# Reading an antibody interface with a DUF722 protein

The target is a DUF722 domain-containing protein from Fructobacillus: MADKIDKLFREYFSGELEKNIALRKFELRSAQSADENIGGGRVENVNNEKTKVEGVLIKEYDDQELNLLQARYNAVHDFIVDNDLELVNMLDYYYDERKHYVWTKVARLVFKSERQCQNDRDKAKYRFLLRNTWIS

The starting binder is an antibody Fv: VH: EVQLLESGGGLVQPGGSLRLSCAASGFTFSDHWMMWVRQAPGKGLEWVSSILRYAFKGFYADTVKGRFTISRDNSKNTLYLQMNSLRAEDTAVYYCARLEQGDGPMYAYWGQGTLVTVSS VL: QSALTQPASVSGSPGQSITISCTGTSSEIGGNNSISWYQQHPGKAPKLMIYDVSKRPSGVSNRFSGSKSGNTASLTISGLQAEDEADYYCSSNAKALYFVFGTGTKVTVL

H: and L: mark the binder's heavy and light chains, each numbered sequentially; unprefixed residues belong to the target. The site is largely helical, running from Tyr73 through Leu85 to Tyr93, with Tyr12, Phe13, Glu18 and Ile21 alongside and Asn83, Asp96 and Lys99 in loops. All structures and outcomes here come from computation, with nothing measured in an experiment.

## CDR-H2 beside His77

Trial 1. Does H:G58Y improve, impair or maintain binding?

Prediction: It likely impairs binding severely. H:Gly58 hydrogen-bonds to His77 through its backbone. With tyrosine there, no reliable binding pose emerges, perhaps because such a close approach leaves no room for a ring.

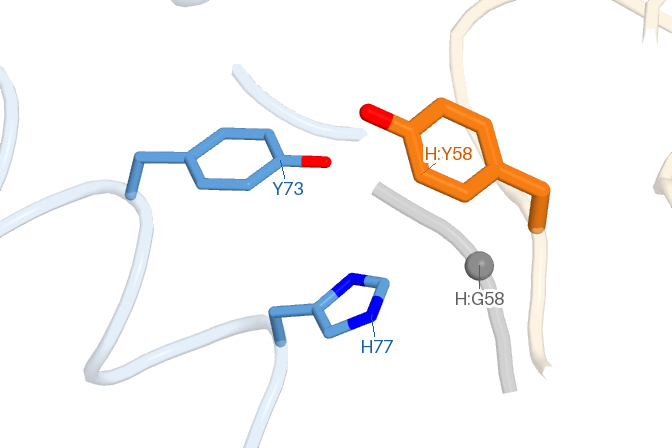
H:G58Y near Tyr73 and His77, with the old side chain gray, the new one orange and target residues blue. The close-ups each come from a single predicted structure, whose polar contacts are dashed; some don't hold up in repeat predictions, and the text doesn't count them.

Trial 2. What is the expected binding outcome of H:G58N?

Prediction: Probably much weaker binding. Even the smaller, polar asparagine leaves the complex uncertain. The contact with His77 may depend on glycine's lack of a side chain or its unusual backbone freedom.

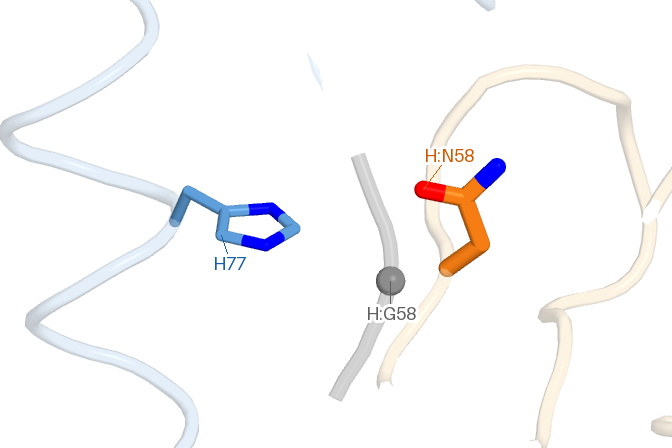
H:G58N beside His77.

## The light chain near Leu85

Trial 3. Is L:S34G an improvement over the best design so far?

Prediction: No, it is a step backward. L:Ser34, in CDR-L1, only grazes Leu85, and glycine makes no lasting contact. Elsewhere, H:Arg53 loses its hydrogen bond to the Asp92 backbone and nears the similarly charged Lys99. A looser loop may shift the fit.

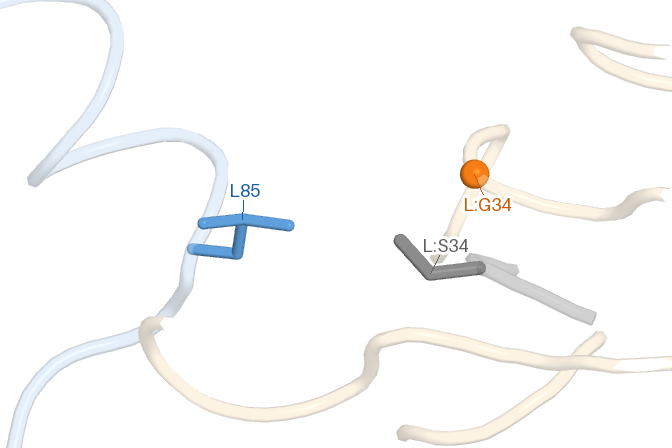
L:S34G near Leu85.

Trial 4. Does L:A96L hurt binding?

Prediction: Yes, badly. L:Ala96, in CDR-L3, rests against Val88 and forms a backbone-to-backbone hydrogen bond with Asn83. Leucine yields no dependable pose, suggesting that it is too large for this spot.

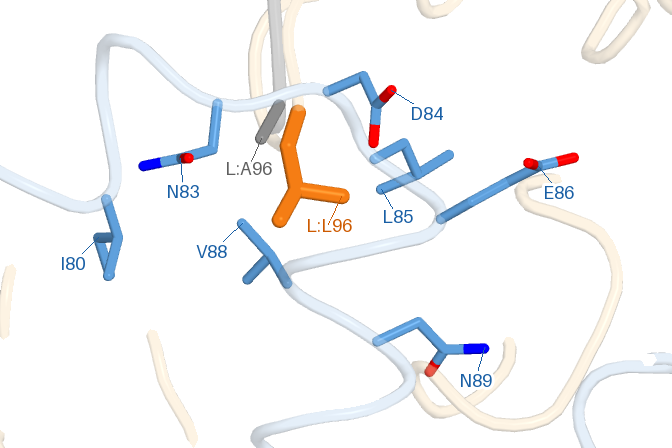
L:A96L overlaid on the earlier pose, near Asn83, Leu85 and Val88.

Trial 5. Assume L:A96V is introduced. Is binding predicted to drop?

Prediction: Yes, steeply. Valine touches Asn83, Asp84, Leu85 and Val88, but alanine's backbone hydrogen bond disappears. The branched side chain probably holds the backbones apart, and broader packing does not compensate.

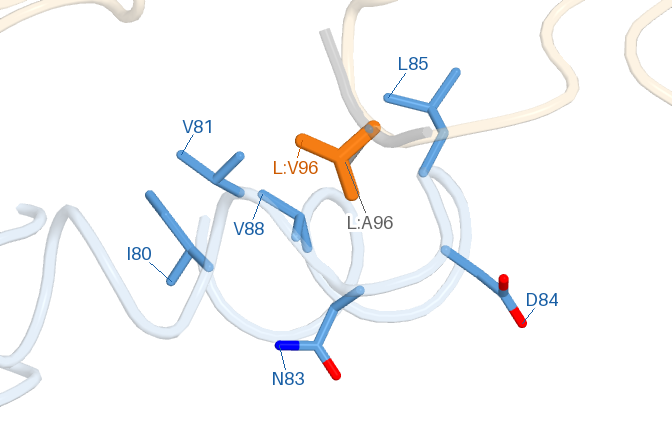
L:A96V among Asn83, Asp84, Leu85 and Val88.

Trial 6. If L:L97Y were the only change, would binding remain the same?

Prediction: No, it would decrease greatly. L:Leu97 merely brushes Leu85, yet tyrosine leaves the binder without a credible pose. So faint a contact cannot explain this; the leucine may help shape CDR-L3.

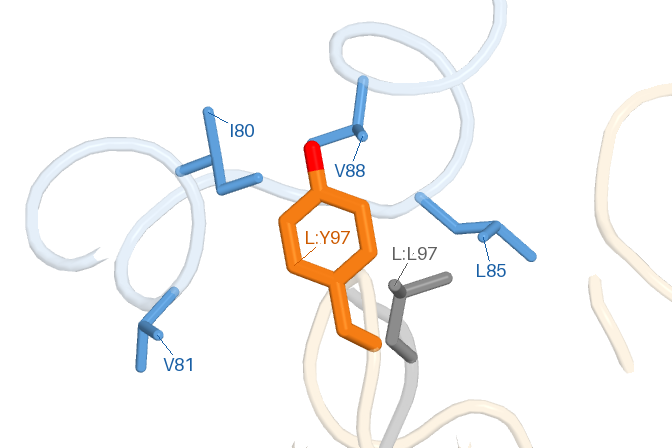
L:L97Y overlaid on the earlier pose, near Val81, Leu85 and Val88.

## Around Asp92 and Asn83

Trial 7. Does H:R53G improve, impair or maintain binding?

Prediction: It likely impairs binding. H:Arg53, in CDR-H2, forms salt bridges with Asp92 and Asp96, whereas glycine cannot reach them. The H:Asp31 salt bridge to Lys99 also goes. New light-chain contacts with Val81 and Leu85 apparently cannot replace this charge pairing.

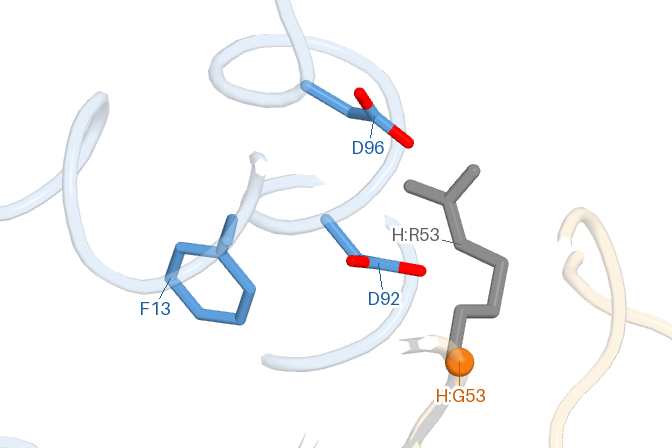
H:R53G near Phe13, Asp92 and Asp96.

Trial 8. What is the expected binding outcome of H:W33H?

Prediction: Probably greatly diminished binding. H:Trp33, in CDR-H1, lies across Leu85, Val88, Asn89 and Asp92, hydrogen-bonding to the last. Histidine gives no settled pose. It can also donate a hydrogen bond, but is presumably too small and polar to cover this surface.

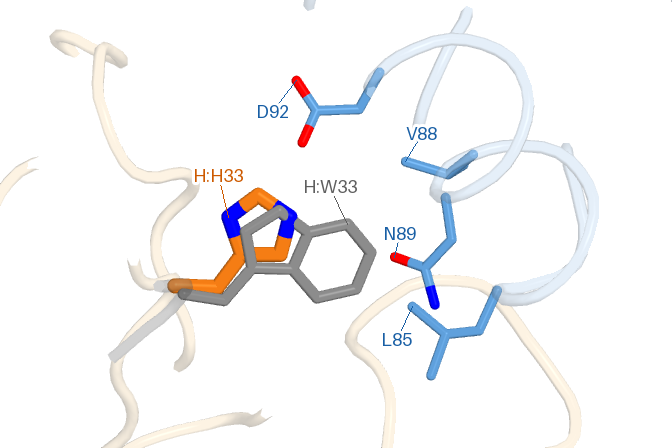
H:W33H facing Leu85, Val88, Asn89 and Asp92.

Trial 9. Does L:A96N improve on the best design so far?

Prediction: No, it is a large step backward. Asparagine in place of the alanine beside Asn83 and Val88 leaves the pose unresolved. Polar and hydrophobic replacements fare alike, pointing to size as the constraint.

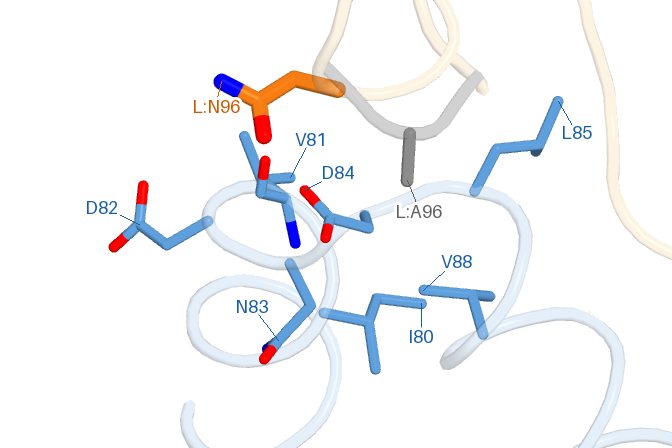
L:A96N near Asn83, Leu85 and Val88.

Trial 10. Does H:L52Y hurt binding?

Prediction: Yes, it does. Tyrosine keeps the contacts that H:Leu52, in CDR-H2, makes with Tyr12 and Phe13, and adds a hydrogen bond to Asp92. However, H:Trp33 loses its own bond to Asp92 and its contact with Asn89, and the salt bridge to Lys99 breaks. The tyrosine seems to compete with its neighbor.

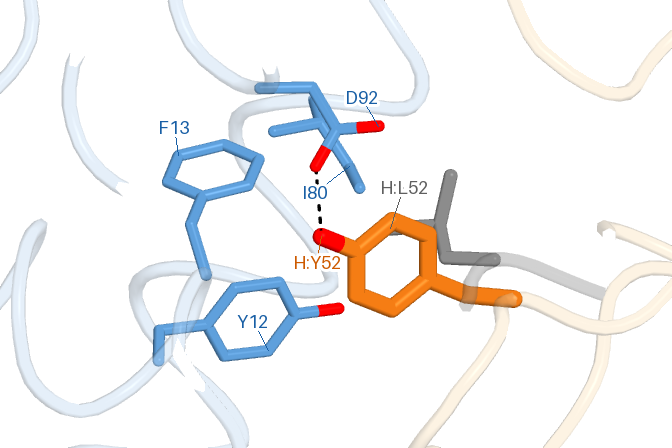
H:L52Y near Tyr12, Phe13 and Asp92.

## CDR-L3 from Val81 to Val88

Trial 11. Assume L:N93S is introduced. Is binding predicted to drop?

Prediction: No, it is predicted to rise. Serine, like asparagine, only skims Leu85, but L:Ala96 and L:Phe99 now settle against that leucine, and H:Arg53 packs against Asp92. The smaller residue may let the loop sit closer. This variant becomes the best design so far, and L:N93S carries forward.

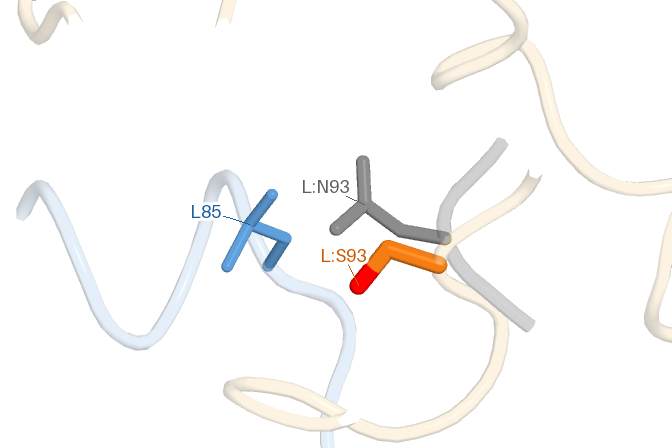
L:N93S near Leu85.

Trial 12. If L:Y98R were the only change from the best design so far, would binding remain the same?

Prediction: No, it would decrease. The L:Tyr98 ring leans on Val81, which arginine hardly reaches. CDR-H3 gains backbone hydrogen bonds to Tyr93, but L:Ala96 and L:Phe99 let go of Leu85. A flexible, charged side chain seems a poor match for this hydrophobic patch.

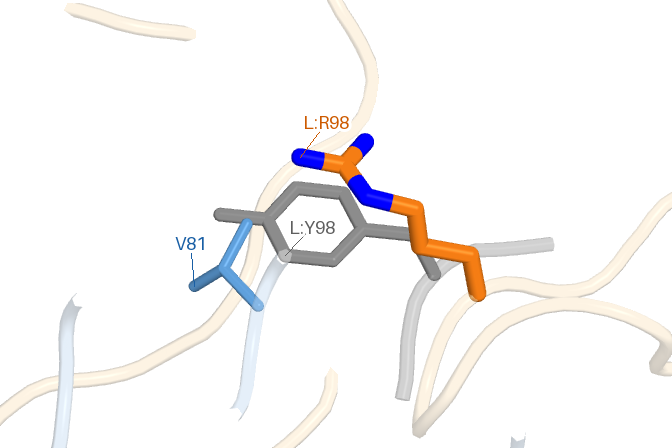
L:Y98R beside Val81.

Trial 13. Does L:A96D improve, impair or maintain binding?

Prediction: It likely impairs binding heavily. The alanine now fits against both Leu85 and Val88 while bonding to Asn83. Aspartate produces no trustworthy pose, consistent with the size limit and perhaps an added cost for burying charge.

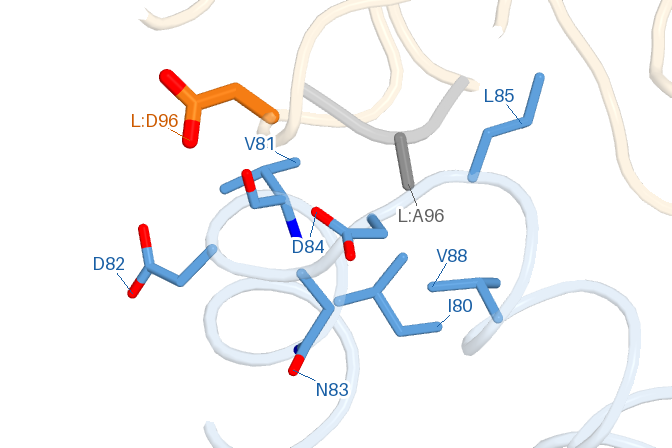
L:A96D overlaid on the earlier pose, near Asn83, Asp84, Leu85 and Val88.

## CDR-H2 from Val81 to Ile21

Trial 14. What is the expected binding outcome of H:F59K?

Prediction: Probably far weaker binding. H:Phe59 covers His77, Ile80 and Val81, while lysine retains only a glancing touch on Val81. H:Asp31 also switches from Lys99 to Arg98, and H:Leu52 leaves Phe13. The ring appears to be a hydrophobic anchor that steadies the wider interface.

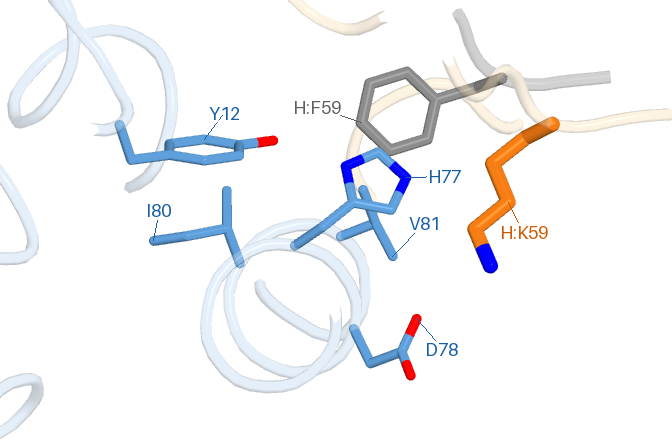
H:F59K near His77, Ile80 and Val81.

Trial 15. Is H:F56I an improvement over the best design so far?

Prediction: Yes, an improvement. H:Phe56 initially reaches Glu18, Ile21 and Tyr73, but in the L:N93S background packs only against Glu18. Isoleucine restores that packing and adds a backbone hydrogen bond to Tyr73, suggesting that a compact hydrophobe fits more snugly. H:Gln101 gains a hydrogen bond to Asp92 and H:Pro105 meets Asn89, although H:Leu52 leaves Phe13 and L:Lys95 leaves Val81. The mutation is kept.

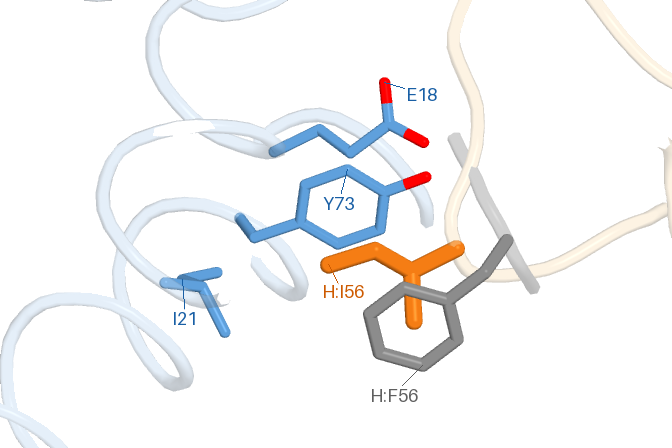
H:F56I near Glu18, Ile21 and Tyr73, with the old binder overlaid on the new pose.

## The interface as a whole

The best design overall combines L:N93S and H:F56I and is predicted to bind far better than the start, with a confidently modelled interface: VH: EVQLLESGGGLVQPGGSLRLSCAASGFTFSDHWMMWVRQAPGKGLEWVSSILRYAIKGFYADTVKGRFTISRDNSKNTLYLQMNSLRAEDTAVYYCARLEQGDGPMYAYWGQGTLVTVSS VL: QSALTQPASVSGSPGQSITISCTGTSSEIGGNNSISWYQQHPGKAPKLMIYDVSKRPSGVSNRFSGSKSGNTASLTISGLQAEDEADYYCSSSAKALYFVFGTGTKVTVL

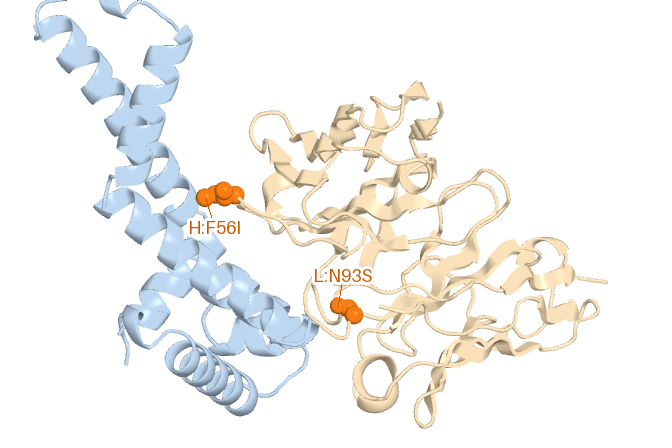
The final complex, with the target pale blue, the binder pale orange and the changed side chains as orange spheres.

The predictions favor large aromatic side chains over the target's hydrophobic helical surface: H:Trp33 on Leu85 and Val88, H:Phe59 on Ile80 and Val81, and L:Tyr98 on Val81. They favor a compact hydrophobe, H:Ile56, by Ile21 and Tyr73, and the positive charge of H:Arg53 opposite Asp92 and Asp96. Where the binder's backbone meets the target, they favor very small residues, H:Gly58 at His77 and L:Ala96 at Asn83. Near Leu85, they prefer serine at L:34 and L:93 and leucine at L:97.

They argue against enlarging H:Gly58 or L:Ala96, shrinking H:Trp33, putting charges on the Val81 patch, or replacing H:Leu52 with a residue that competes with H:Trp33 for Asp92.